Interviewer: The target is a bacterial acylphosphatase, with this sequence: MKAIRLTISGRVQNVGYRRWFENQANKLGVKGYVKNLDTGDVEALVIGEETTLNILIEHGYIGPLRAEVQNIQQKEIVQFIEYTDFKMLR

The binder is a nanobody, which starts as: EVQLVESGGGLVQPGGSLTLSCAASGFTIDDLALAWYRQAPGKKRELVAFIKSERKARYMDSVKGRFTISRDNAKNSVYLQMNSLRAEDTAVYYCAAFDEDGNPRSWGQGTLVTVSS

Where do they meet?

Designer: At a patch of target helices and the loop from Gly63 to Glu68. The binder's CDR2 lies against that loop and target Tyr61 and Ile62, while CDR3 reaches the helix carrying target Arg19, Asn23, Gln24 and Lys27. Numbering is sequential along each chain, with no antibody scheme. Every structure here, and every gain, loss or tie, is computed rather than measured.

Interviewer: What does the first step, Phe50→Met in the binder's CDR2, do?

Designer: The calculation strongly disfavors it. Phe50 rests against target Tyr61 and Ile62, and with methionine no reliable binding arrangement emerges. A flexible chain is probably a poor substitute for a broad, rigid ring on this hydrophobic surface.

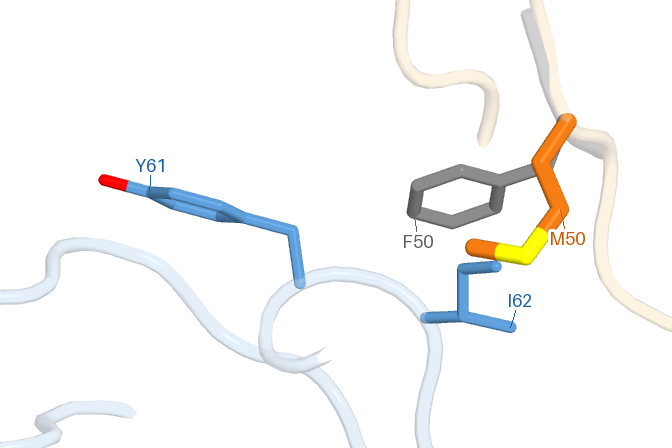
Phe50→Met laid onto the earlier pose, with the old side chain gray, the new one orange, and target Tyr61 and Ile62 blue. Throughout, dashed lines are the polar contacts of just the one model drawn; the description keeps to bonds found in a majority of the models.

Interviewer: And Phe50→Leu?

Designer: That is disfavored relative to the start. Leucine is hydrophobic too, but smaller and not flat, so it may cover target Tyr61 and Ile62 less well. Its own placement is too uncertain to confirm that.

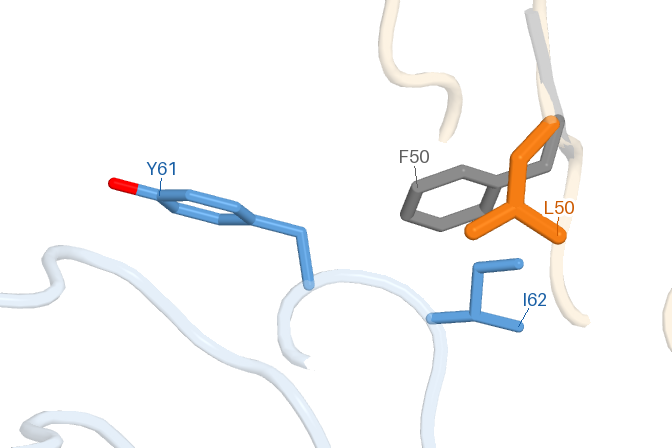
Phe50→Leu overlaid on the earlier pose, beside target Tyr61 and Ile62.

Interviewer: What about Lys52→Pro/Arg58→Glu, both in CDR2?

Designer: The pair is heavily disfavored. Lys52 hydrogen-bonds to the target backbone at Ile62, Gly63, Pro64 and Ala67 and leans on Ile62 and Leu65, while binder Arg58 lies against target Tyr61. The variant has no dependable pose. Proline cannot donate those bonds and glutamate reverses a charge, so either could be responsible.

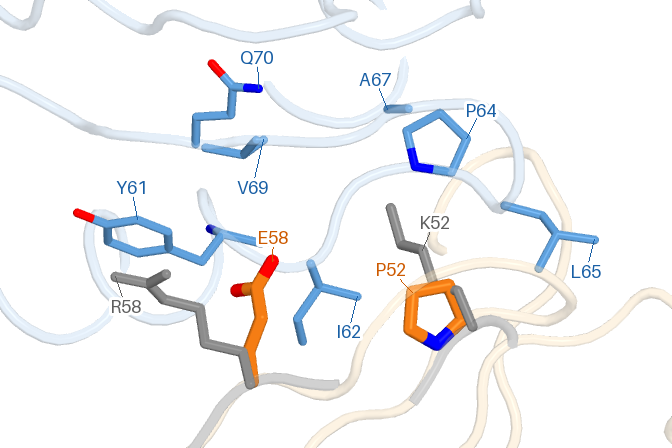
Lys52→Pro/Arg58→Glu on the earlier pose, with target residues including Tyr61, Ile62, Pro64 and Ala67.

Interviewer: How does Lys52→Asn fare alone?

Designer: It is strongly disfavored, and the binder cannot be placed with confidence. Asparagine can donate hydrogen bonds, but it is short and neutral. The target loop's carbonyl oxygens seem to need lysine's reach and positive tip.

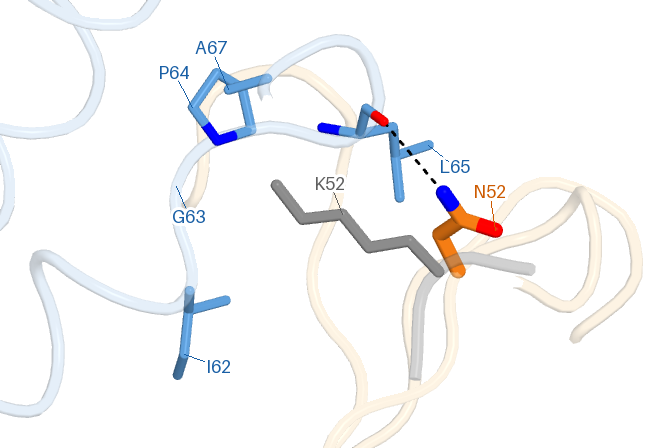
Lys52→Asn beside target Ile62, Gly63, Pro64, Leu65 and Ala67.

Interviewer: And Lys52→Gly?

Designer: Again the calculation disfavors it by a wide margin. Glycine has nothing to replace lysine's bonds to the loop or its packing against target Ile62 and Leu65, which plausibly explains why no clear complex emerges.

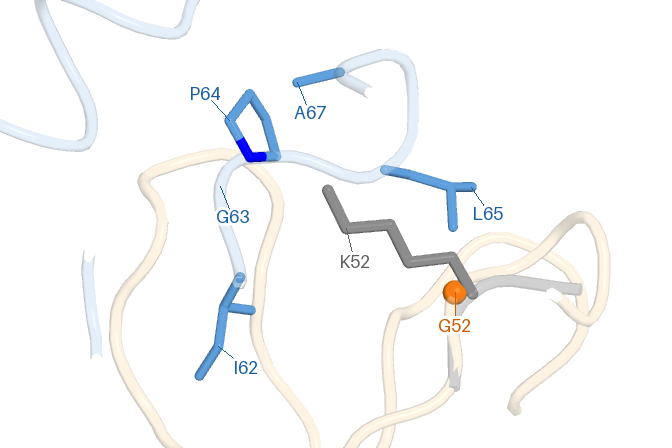
Lys52→Gly superimposed on the earlier pose, with target Ile62 to Leu65 and Ala67.

Interviewer: What comes of Asp31→Ile/Arg58→Tyr?

Designer: This step is disfavored. Asp31, in CDR1, only grazes target Leu65, and Arg58 contacts target Tyr61. More hydrophobic side chains might seem suited to such neighbors, but the variant's pose is uncertain, and the contacts don't explain the loss.

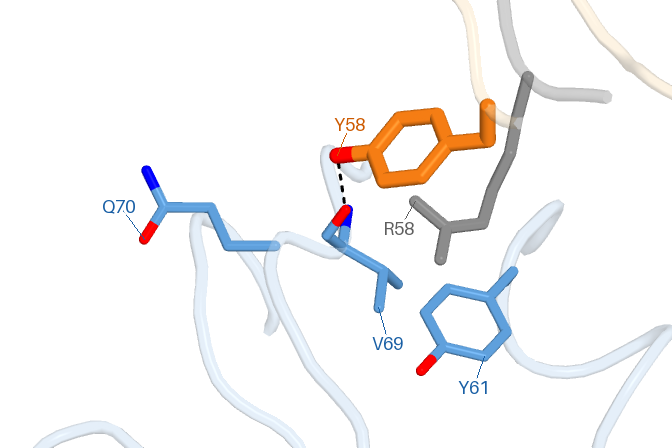
Arg58→Tyr with target Tyr61, Val69 and Gln70.

Interviewer: How about Lys52→Arg/Asp99→Arg?

Designer: The calculation disfavors the combination. Arginine keeps the charge at 52, but its wide, flat tip may fit the target loop less well. Asp99, in CDR3, just brushes target Trp20, though reversing its charge could matter too. There is no trustworthy pose, and the effects can't be separated.

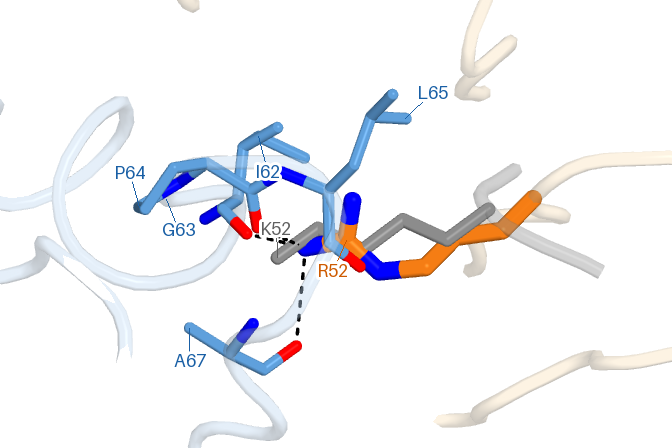
Lys52→Arg near target Ile62, Gly63, Pro64, Leu65 and Ala67.

Interviewer: What does Gly102→Trp do in CDR3?

Designer: It comes out disfavored. The backbone of Gly102 hydrogen-bonds to target Gln24, whereas the tryptophan variant finds no convincing fit. The large ring may crowd the helix, or CDR3 may need glycine's backbone freedom.

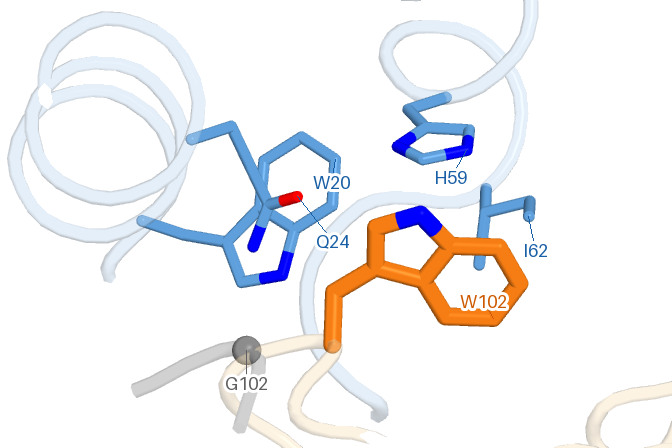
Gly102→Trp among target Trp20, Gln24, His59 and Ile62.

Interviewer: And Phe50→Ile/Arg58→Lys?

Designer: Also disfavored. Both original residues touch target Tyr61, and Phe50 meets target Ile62 as well. The replacements preserve hydrophobicity and charge but give up flat groups, so shape may matter here, although their own contacts can't be established.

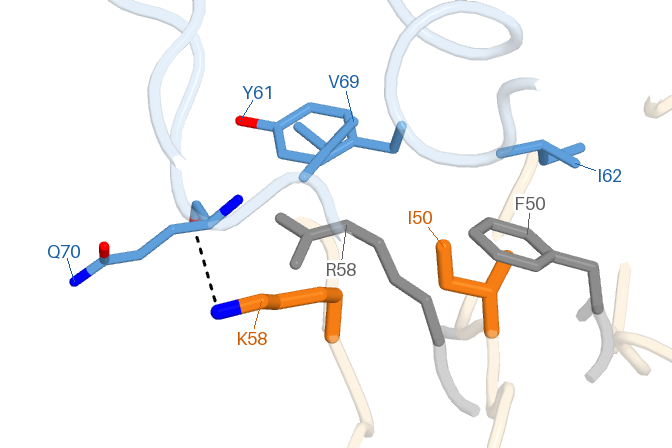
Phe50→Ile/Arg58→Lys with target Tyr61, Ile62, Val69 and Gln70.

Interviewer: Where does Lys52→Ile/Asn103→Trp land?

Designer: It is disfavored, leaving the start as the best design so far. Isoleucine's side chain cannot bond to the target backbone, and tryptophan replaces a CDR3 asparagine that hydrogen-bonds to target Lys27. The new complex is poorly defined, and either change could contribute.

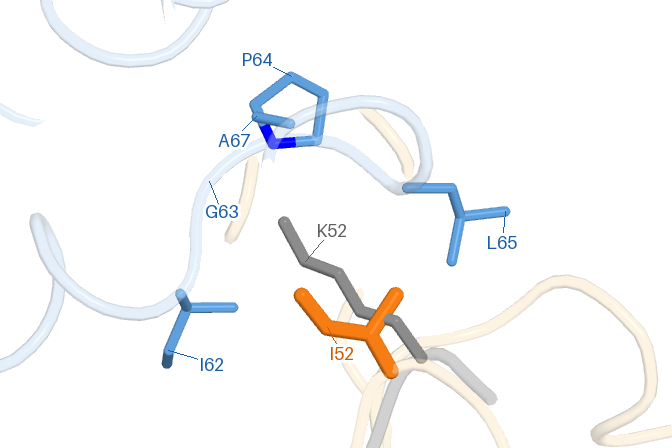
Lys52→Ile next to target Ile62 to Leu65 and Ala67.

Interviewer: What happens with Lys56→His, in CDR2?

Designer: The calculation favors it, and His56 is carried forward. Lys56 forms a salt bridge with target Glu68, while histidine packs against that same residue. An exposed salt bridge often contributes little because water competes for both charges, so a compact ring may be the better trade.

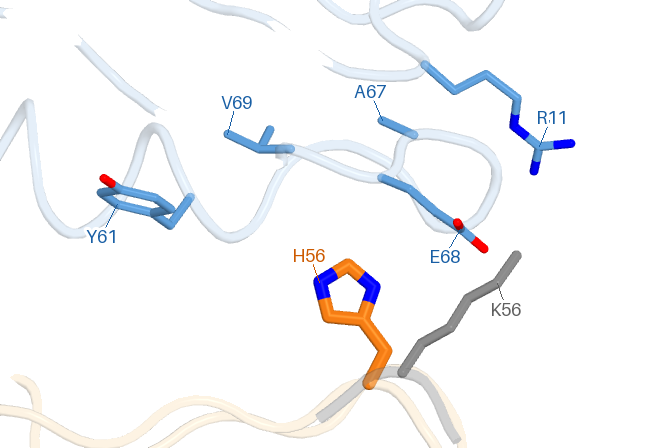
Lys56→His with target Glu68 and nearby Arg11, Tyr61, Ala67 and Val69.

Interviewer: On top of that, what does Ala33→Ile do in CDR1?

Designer: It is strongly favored and joins His56 in the best design so far. Alanine hardly reaches target Ile62 and Leu65, whereas isoleucine nestles against both, probably filling a hydrophobic gap.

CDR3 changes its contacts too. Binder Glu100 now rests on target Leu65, with a hydrogen bond between their backbones, and the Gly102 backbone bonds to target Trp20 instead of Gln24. The bonds from the Asp101 backbone to target Asn23 and from Asn103 to target Lys27 disappear, apparently at an affordable cost.

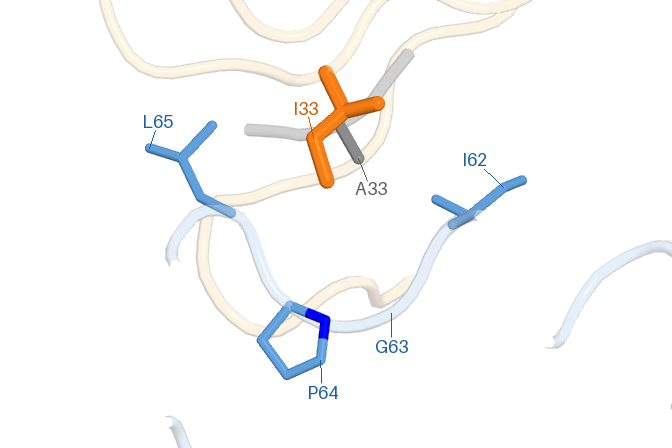
Ala33→Ile beside target Ile62, Gly63, Pro64 and Leu65.

Interviewer: What about Phe50→Val/Gly102→Asp?

Designer: Against the best design so far, it is strongly disfavored, with no reliable pose. Valine offers much less surface to target Tyr61 and Ile62. Aspartate adds bulk and charge where glycine's backbone bonds to target Trp20. Both are plausible causes.

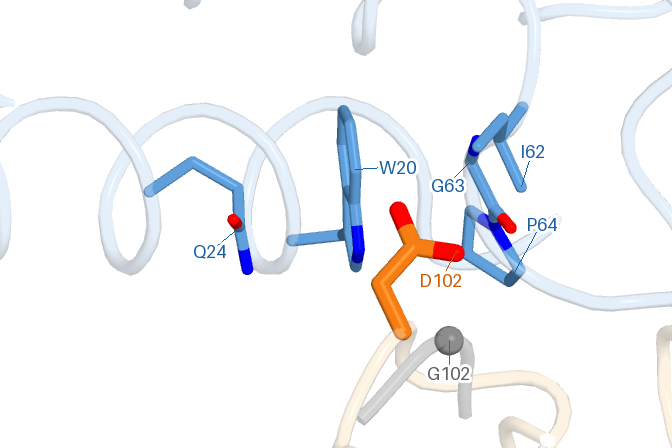
Gly102→Asp laid onto the earlier pose, with target Trp20, Gln24 and Ile62 to Pro64.

Interviewer: And Arg55→Thr, in CDR2?

Designer: The calculation is essentially indifferent, so the mutation isn't kept. Neither arginine nor threonine makes a lasting contact with the target from here.

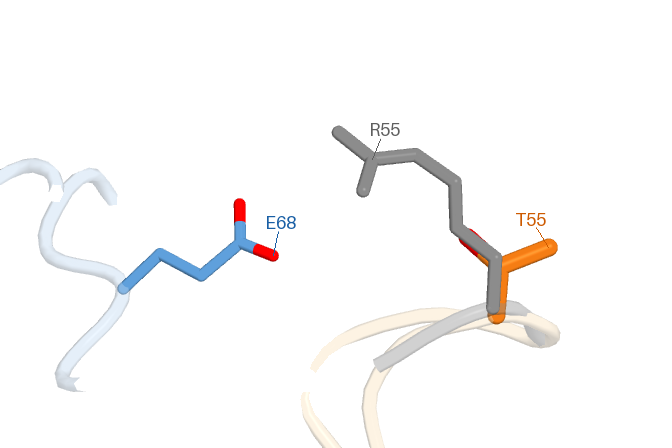
Arg55→Thr shown with target Glu68.

Interviewer: How does Arg55→Lys compare?

Designer: It is neutral as well, and Arg55 stays. Lysine also finds no consistent partner on the target. Since keeping and removing the charge give similar results, this position seems to contribute little.

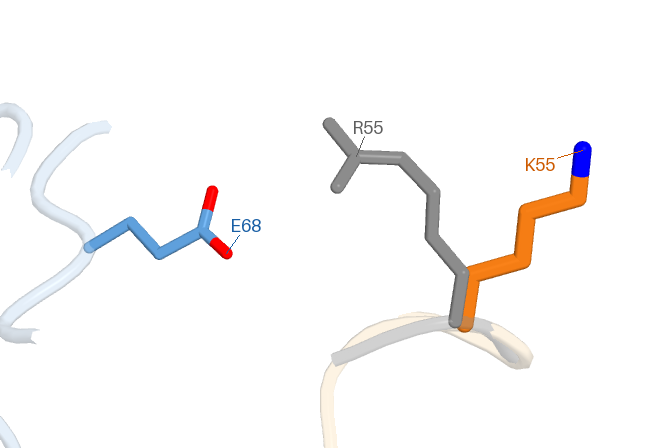
Arg55→Lys shown with target Glu68.

Interviewer: What is the result for Phe50→Trp/Asp101→Thr?

Designer: The pair is disfavored. Tryptophan still lies against target Tyr61 and Ile62, and threonine in CDR3 skims target Trp20 and Pro64, as Asp101 does at this stage. These similar contacts don't account for the drop, and neither mutation can be singled out.

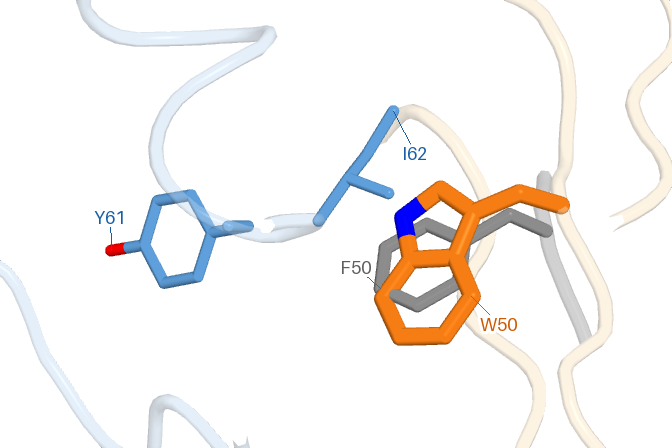
Phe50→Trp against target Tyr61 and Ile62.

Interviewer: And Arg58→Val by itself?

Designer: The calculation disfavors it. Arginine lies against target Tyr61, while valine keeps no stable contact. This step isolates position 58 and suggests that a side chain long enough to reach the tyrosine is useful.

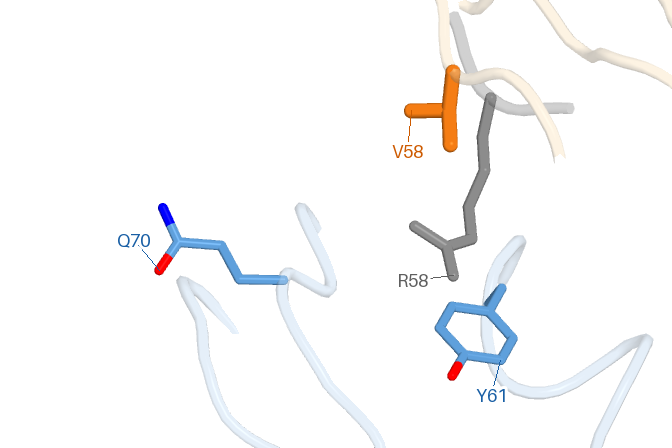
Arg58→Val near target Tyr61 and Gln70.

Interviewer: What does Leu32→Ser/Asn103→His do?

Designer: It is favored, and both mutations are kept. In the best design so far, neither Leu32 in CDR1 nor Asn103 in CDR3 holds a steady contact. Afterwards Ser32 lightly touches target Leu65, and His103 sits against target Asn23. That added contact with the helix may help, but so may the smaller, polar residue at 32, so the credit belongs to the pair.

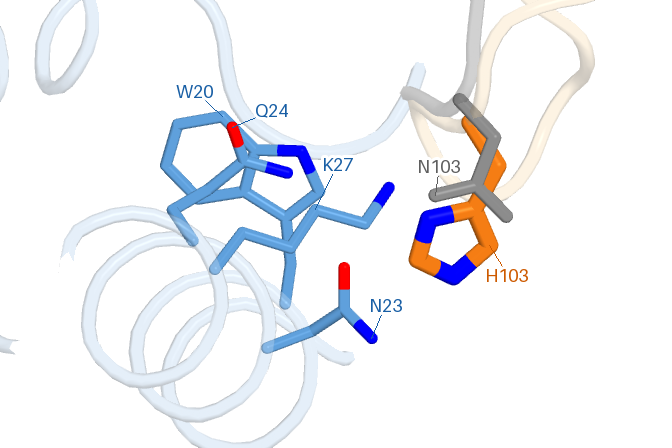
Asn103→His with target Trp20, Asn23, Gln24 and Lys27.

Interviewer: Which design is best overall?

Designer: The one carrying Leu32→Ser/Ala33→Ile/Lys56→His/Asn103→His. The calculation strongly favors it over the start, and its interface is predicted with confidence. Its sequence is: EVQLVESGGGLVQPGGSLTLSCAASGFTIDDSILAWYRQAPGKKRELVAFIKSERHARYMDSVKGRFTISRDNAKNSVYLQMNSLRAEDTAVYYCAAFDEDGHPRSWGQGTLVTVSS

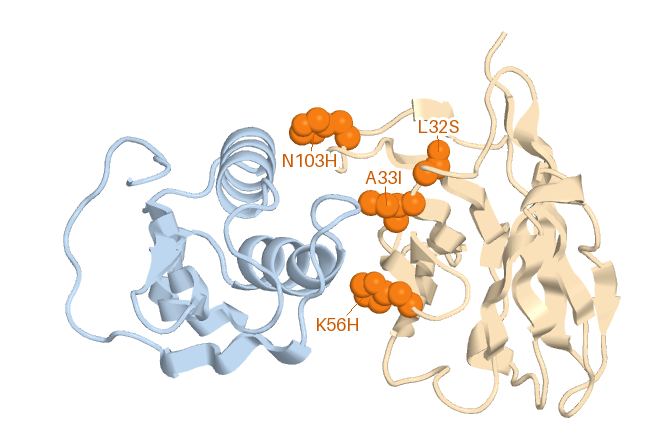
The whole final complex, with the target pale blue, the binder pale orange and the side chains that differ from the start as orange spheres.

Interviewer: So what does this target want from a binder?

Designer: The predictions favor close hydrophobic cover of target Tyr61, Ile62, Pro64 and Leu65. On the binder, that means isoleucine rather than alanine at 33, phenylalanine at 50 and the long arginine at 58. They also favor Lys52, whose tip donates hydrogen bonds to the target loop's backbone.

Around that core, they prefer histidine to lysine at 56, against target Glu68, and they favor His103, against target Asn23, together with Ser32. Binder Glu100 and Gly102 supply backbone bonds to target Leu65 and Trp20. In the modelled framework, Tyr37 hydrogen-bonds to target His59, and Leu47 meets target Glu58, His59 and Ile62, though no step tests either position.

The changes to avoid, by these predictions, are trading the ring at 50 for an aliphatic chain, shortening Lys52 or Arg58, and putting a bulky residue at 102. Even tryptophan at 50 and arginine at 52 are disfavored in the pairs that contain them. Position 55, by contrast, appears to leave room for choice.